Student: The target is a DUF4065 domain-containing protein from Lichenibacterium, possibly a single domain of it: MSERGTLSFRIELPGGQARLRELVLHVCTRCGDAERFGKVKLNKILWRADFKAFAERRLPVTGRTYQKLAAGPAPLEMPLVLAELEAEGSIAFSRREMADGYIELRPIAKAAPSLRAFSPDDIDYVEEAIRFYWSMSATQASDLSHGVAWRSRKFLDPIPYEAAFLSDVRMAAEERLRFGAMAAAKGWTTL

The starting minibinder is: DDDDELSSKEIFELLIELAAENDADLVVEVDEDGDIVFRIHKSSDGETLVVVQRPDGTWQIYFVD

Predicted structure:
Amino acid sequence: MSERGTLSFRIELPGGQARLRELVLHVCTRCGDAERFGKVKLNKILWRADFKAFAERRLPVTGRTYQKLAAGPAPLEMPLVLAELEAEGSIAFSRREMADGYIELRPIAKAAPSLRAFSPDDIDYVEEAIRFYWSMSATQASDLSHGVAWRSRKFLDPIPYEAAFLSDVRMAAEERLRFGAMAAAKGWTTL
Amino acid sequence: DDDDELSSKEIFELLIELAAENDADLVVEVDEDGDIVFRIHKSSDGETLVVVQRPDGTWQIYFVD
């Protein structure tokens, strides 16, 4: 008999929410010279780092809960963390109207991050995500974040870390019918 | 043709709904061969439905007592 488990919507790591807080400062520092950077790309960078790390090593970088939003997945705590960092003077926002009329709201780091809670491997995932999105517009980064994991949930739902394993491989009609028949034969309620 | 095929969204949602309808727990993992393994454990009788998606696009479905 297999042991029971459940989907992981949040994974507790040393430092808790401070991990998200310090990585916001780190990403904002590292992206200070980026032509395009704002809240959307910040969220996508952290999304990629967390879910890629979970998929590859079974352990995310922040472990925060990600929510399905229209612009793609974002940490549930991000609005609170940004508000707290701004209130204490650790970040400031700069506005810039882009050519397409989009208003970029760029968080600018005013304090250095503390990275003591992170392994070099943790930081490697964040740096890879920064490089991946570096030259992208907010729209491009948002579009790419609408992958299988995001699509697998209803709007505003949390996205479990296990969704990182999902792929676009389809199940043929014959196999689906066989699945339904097997489940029904065992007395499972099927849909 | 793909008119009755299930997409990844539909498969994941189907398995979540199946677990809910049967008062079961859903666990998703990747095994040592790279297969995606969905385990749905029914608490009422201990029966586990296992759905395996292989990297080559084939599927295996079986029950474990």

Where do they meet?

Tutor: The binder's helix and four strands cover hydrophobic target residues, including Phe165, Leu166, Met171, Phe179 and Trp188, with arginines and lysines nearby. All structures and binding outcomes here are computed predictions, not measurements.

Student: Each trial mutates the parent, the best design so far. What about binder Leu6 to Ile, in a loop touching target Met171 and Arg176?

Tutor: Predicted binding is essentially unchanged, so the parent stays. Ile6 loses packing against Met171 but keeps their backbone hydrogen bond, which may matter more.

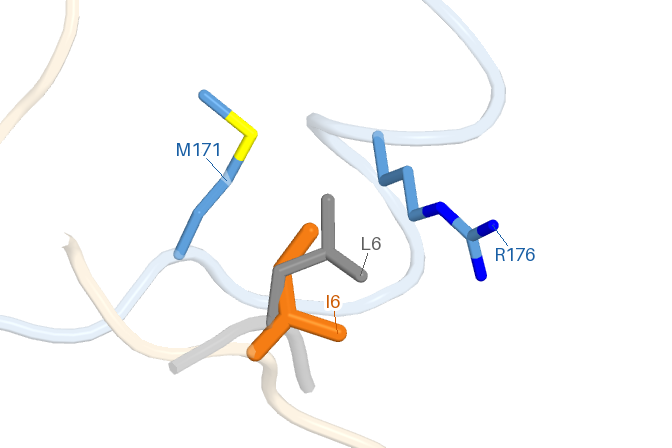
Leu6 to Ile near target Met171 and Arg176, with the old side chain gray, the new orange and target residues blue. In every panel, a dashed line is a polar contact in that particular model; only those that persist from model to model count as bonds in the text.

Student: Binder Lys42, on strand 2, rests against target Trp188. What does Lys42 to Phe do?

Tutor: It is predicted to weaken binding. No reliable bound structure emerges, so blaming the lost charge is only a guess.

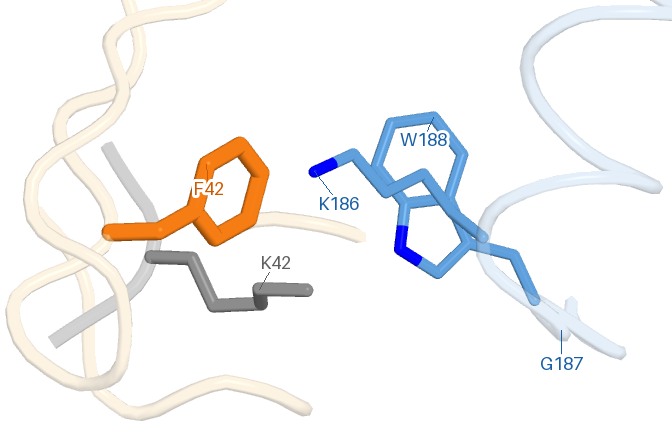
Lys42 to Phe near target Lys186, Gly187 and Trp188.

Student: Next come Asp4 to Asn, Phe63 to Gln and Asp65 to Met. Asp4 touches target Ala173; Phe63 touches target Met182, Ala183, Lys186 and Trp188; Asp65 has no stable partner.

Tutor: Computed binding goes down, and the binder's placement is uncertain. Losing the ring is a plausible cause, though not isolated.

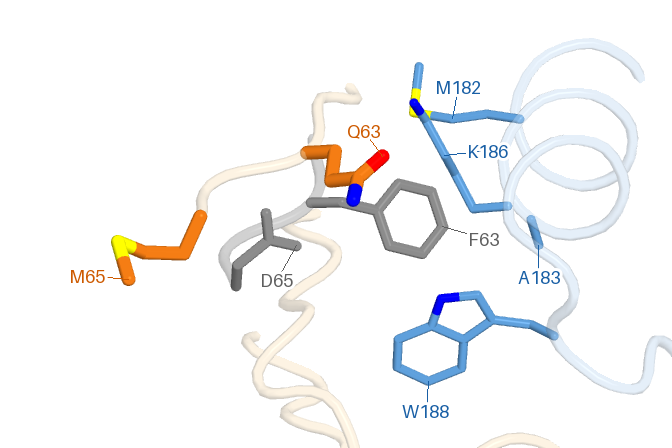
Phe63 to Gln and Asp65 to Met, with target Met182, Lys186 and Trp188.

Student: And Glu29 to Asp, where strand 1 grazes target Phe165?

Tutor: Predicted affinity is higher, making this the parent. Asp29 forms a salt bridge with target Arg58; the shorter side chain probably positions its charge better.

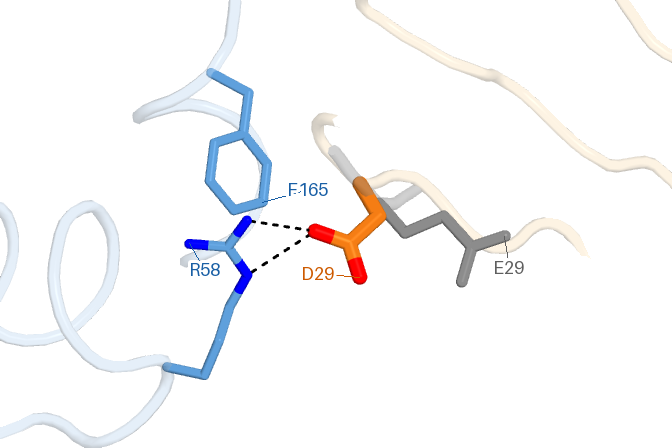
Glu29 to Asp near target Arg58 and Phe165.

Student: What about Thr58 to Ser, on strand 4, without lasting target contact?

Tutor: The prediction stays about level, and Thr58 remains. Serine finds no partner either, which may explain it.

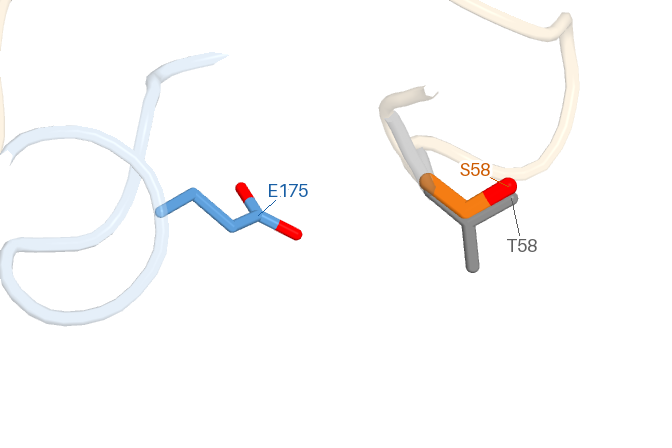
Thr58 to Ser, with target Glu175.

Student: How does Lys42 to Met fare against target Trp188?

Tutor: It comes out behind in the prediction. Met42 still touches the ring, but binder Glu47 loses its hydrogen bond to Trp188. Packing alone seems insufficient here.

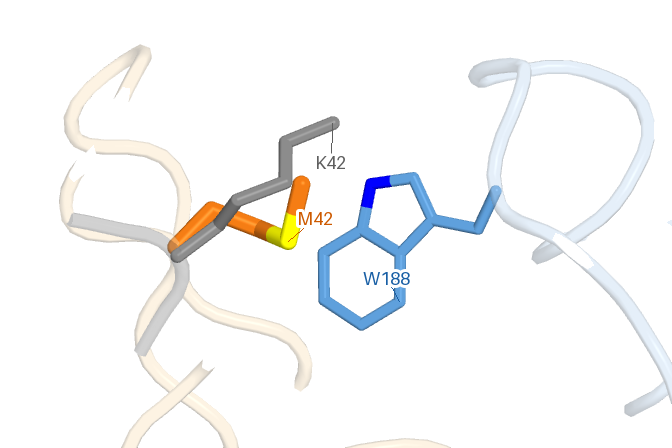
Lys42 to Met beside target Trp188.

Student: And Leu6 to Phe, at the contact with target Met171 and Arg176?

Tutor: Computed binding hardly moves, so Leu6 stays. Phe6 trades packing on Met171 for target Ala173, retaining Arg176 and the backbone hydrogen bond, again the likely anchor.

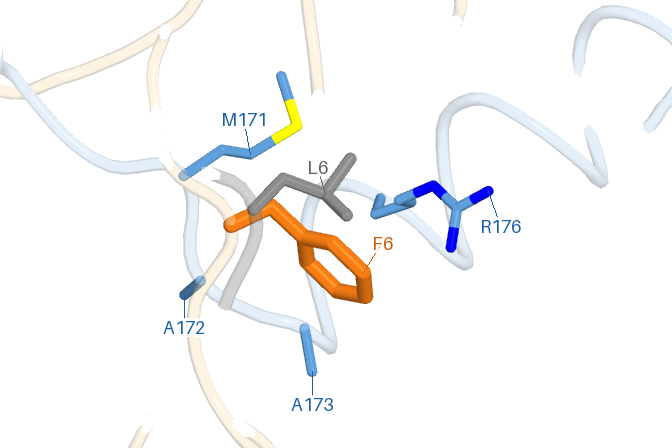
Leu6 to Phe near target Met171, Ala173 and Arg176.

Student: Now Asp4 to Tyr, Asn22 to Gly and Val28 to Phe. Asp4 meets target Ala173, and Val28 target Glu162. Asn22 touches target Trp188 and hydrogen-bonds to the backbone of neighboring Thr189.

Tutor: Predicted binding is greatly reduced, with no dependable structure. Glycine cannot make that side-chain bond and may loosen the helix, though either new ring could also interfere.

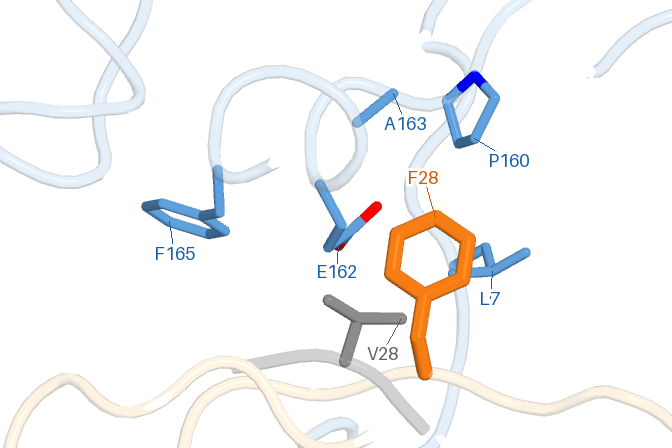
Val28 to Phe near target Leu7, Glu162 and Phe165.

Student: What about Lys42 to Leu, beside target Trp188?

Tutor: Predicted affinity is lower, and the contacts are unresolved. Three hydrophobic replacements now trail lysine, suggesting this position needs a charged or hydrogen-bonding tip.

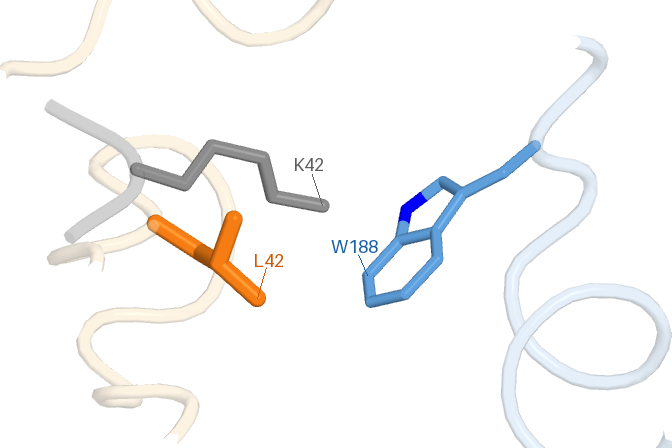
Lys42 to Leu beside target Trp188.

Student: Consider Leu6 to Arg, Leu18 to Ala and Ala24 to Ser. Leu6 contacts target Met171 and Arg176, Leu18 target Phe179 and Trp188, and Ala24 brushes target Gly5 and Trp188.

Tutor: Together they are predicted to weaken binding. The model cannot place the binder reliably; stripping leucine from two aromatic partners is one possible cost.

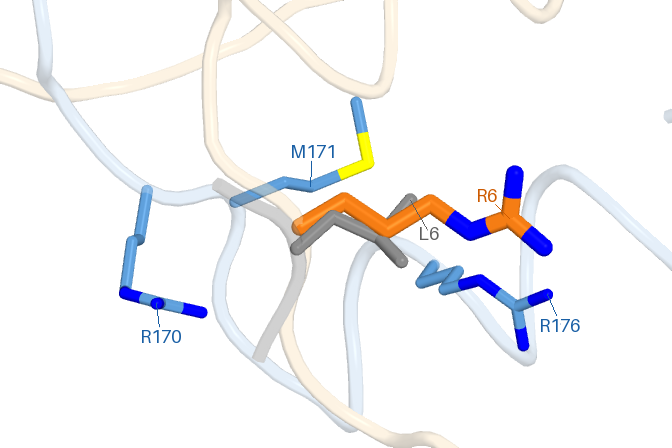
Leu6 to Arg near target Arg170, Met171 and Arg176.

Student: And Leu14 to Tyr, Glu17 to Trp and Phe38 to Ala? Both helix residues touch target Leu191, Leu14 also meets target Phe179, and Phe38 covers target Leu166.

Tutor: Computed binding goes down, without a trustworthy structure. The larger rings may crowd the helix face, or alanine may leave a cavity.

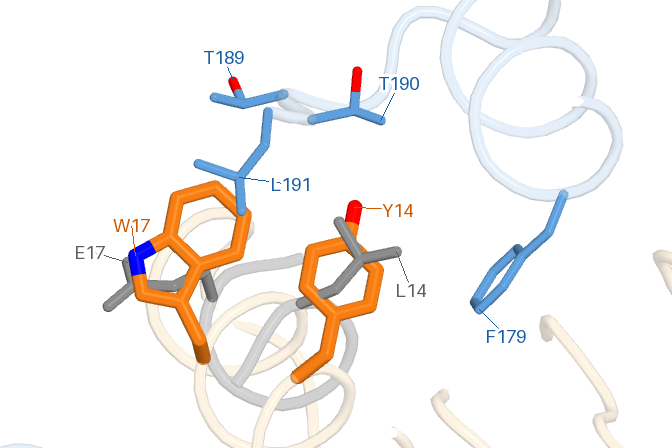
Leu14 to Tyr and Glu17 to Trp near target Phe179 and Leu191.

Student: Next are Ser7 to Thr, Ile11 to Phe and Lys42 to Arg. Ser7 skims target Arg170, Ile11 meets target Met171, and Lys42 target Trp188.

Tutor: This comes out ahead in the prediction, and all three enter the parent. Thr7 and Phe11 keep the same partners. Arg42 retains Trp188 and adds hydrogen bonds to the target backbone at Lys186 and Gly187. Its guanidinium group suits backbone carbonyls, but the trial cannot assign credit to one mutation.

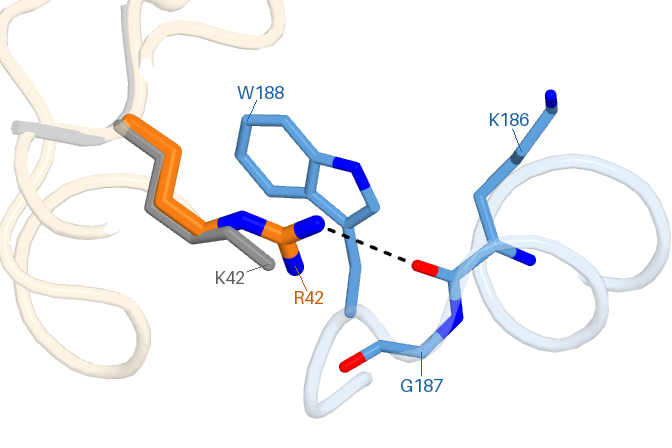
Lys42 to Arg near target Lys186, Gly187 and Trp188.

Student: What of Val27 to Ile, Val51 to Tyr and Phe63 to Met? Val27 touches target Gly5, Val51 target Phe179, and Phe63 target Met182, Lys186 and Trp188.

Tutor: Predicted binding is reduced. Ile27 only grazes Gly5, Tyr51 shifts to target Met171, and Met63 loses Trp188. Poorer coverage of the target's aromatic rings may contribute.

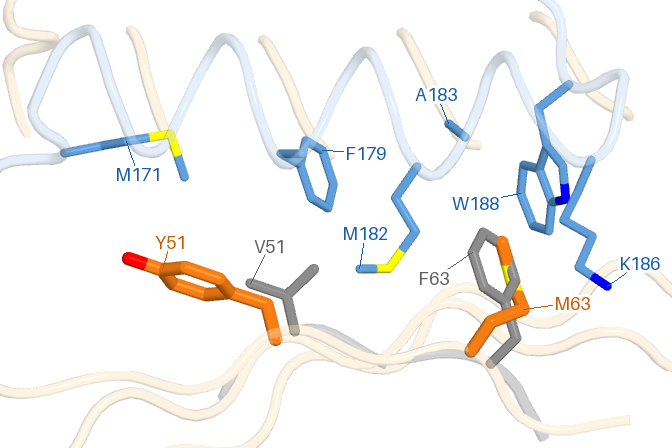
Phe63 to Met and Val51 to Tyr near target Met171, Phe179 and Trp188.

Student: And Glu13 to Asp, where the helix lightly contacts target Ser152 and Lys154?

Tutor: Predicted affinity is about the same, so Glu13 stays. Asp13 just reaches Ser152; such marginal contacts probably contribute little.

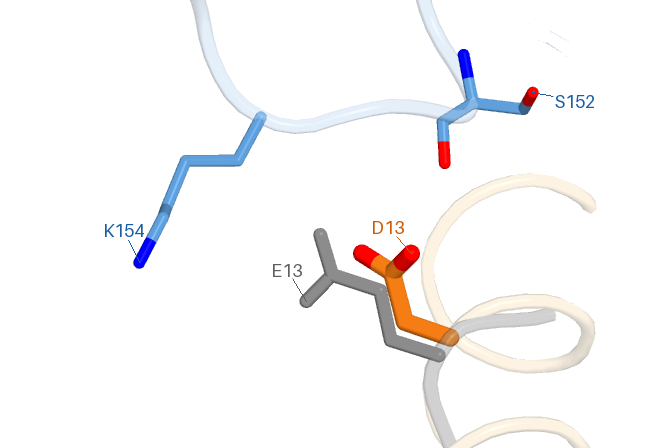
Glu13 to Asp near target Ser152 and Lys154.

Student: What happens with Asp29 to His, at the salt bridge with target Arg58?

Tutor: It falls behind in the prediction. His29 loses the bridge and merely brushes target Phe165, as glutamate does, supporting the idea that aspartate's advantage is that pairing.

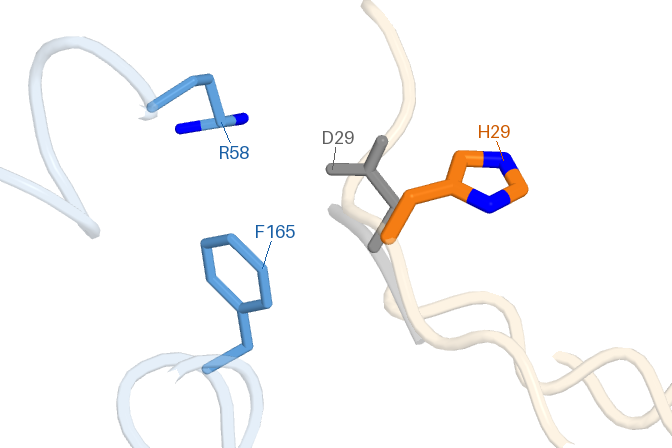
Asp29 to His near target Arg58 and Phe165.

Student: And Phe63 to Tyr, against target Met182, Lys186 and Trp188?

Tutor: This is predicted to strengthen binding and becomes the parent. Tyr63 still lies against Met182 and Lys186, while hydrogen-bonding to Trp188 and the Met182 backbone. Those bonds apparently outweigh two that disappear, from binder Arg42 to target Gly187 and binder Glu47 to Trp188.

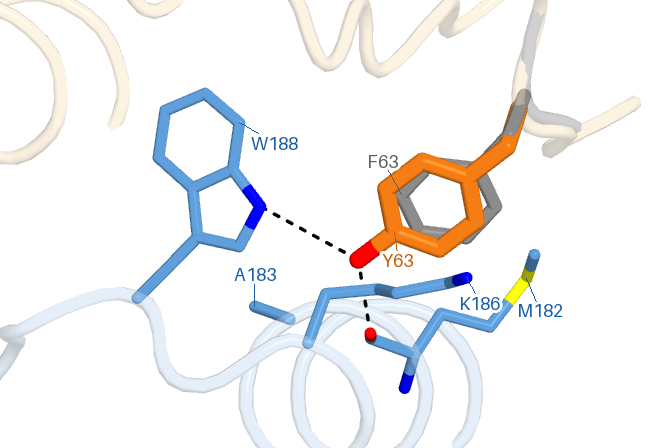
Phe63 to Tyr near target Met182, Lys186 and Trp188.

Student: How about Leu6 to Ile, Ser8 to Met and Ile61 to Phe? Leu6 meets target Met171 and Arg176, Ser8 hydrogen-bonds to the target's Ser167 backbone, and Ile61 contacts target Arg178, Phe179 and Met182.

Tutor: Computed binding drops. Ile6 keeps its partners and Phe61 adds target Met171 and Glu175, but Met8 exchanges the hydrogen bond for contact with target Leu166. Binder Glu47 loses its salt bridge with target Lys186, and binder Tyr63 its bond to Met182. Extra packing seemingly fails to repay the polar losses.

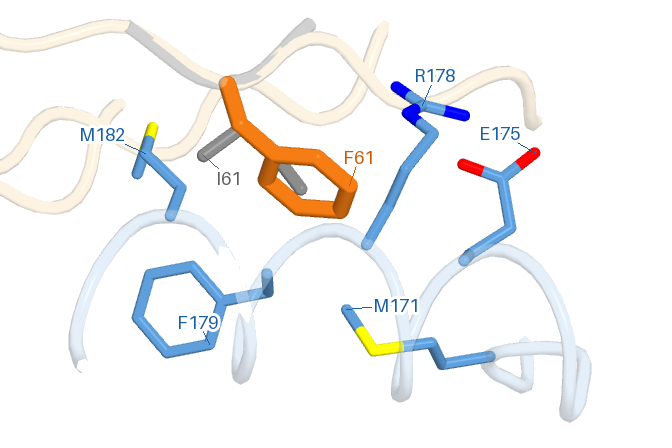
Ile61 to Phe near target Met171, Glu175, Arg178, Phe179 and Met182.

Student: Which design is best overall?

Tutor: The one carrying Ser7 to Thr, Ile11 to Phe, Glu29 to Asp, Lys42 to Arg and Phe63 to Tyr. Its interface is confidently modelled, and predicted binding is greatly improved over the start: DDDDELTSKEFFELLIELAAENDADLVVDVDEDGDIVFRIHRSSDGETLVVVQRPDGTWQIYYVD

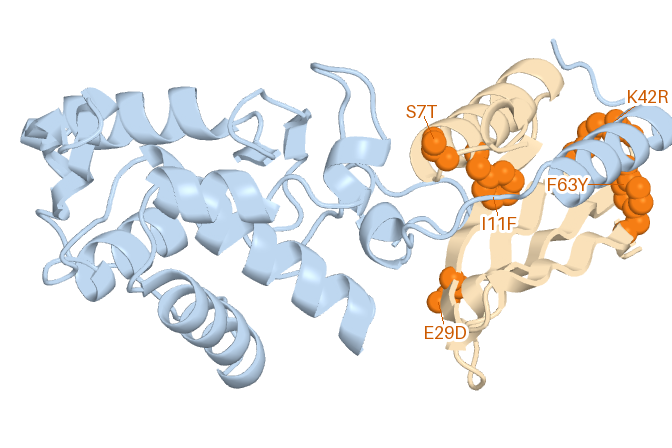
The final complex, with the target pale blue, the binder pale orange and mutated side chains as orange spheres.

Student: What does this target want from a binder?

Tutor: The predictions favor hydrophobic coverage with well-placed polar groups. Binder Phe12 and Phe38 cover target Leu166, while binder Leu14, Leu18, Leu49 and Val51 surround target Phe179 and Trp188, though their individual contributions are untested.

The clearest preferences are aspartate at binder position 29, facing target Arg58, and tyrosine at 63, offering both a ring and a hydroxyl. Position 42 appears to need a long, positive side chain. Position 6 accepts leucine, isoleucine or phenylalanine, with its backbone bond to target Met171 intact.

The predictions argue against hydrophobic replacements at 42 and histidine at 29. More tentatively, since those mutations come in groups, they discourage removing the ring at 63, shrinking Leu18 or Phe38, and giving up the hydrogen bonds of binder Ser8 and Asn22.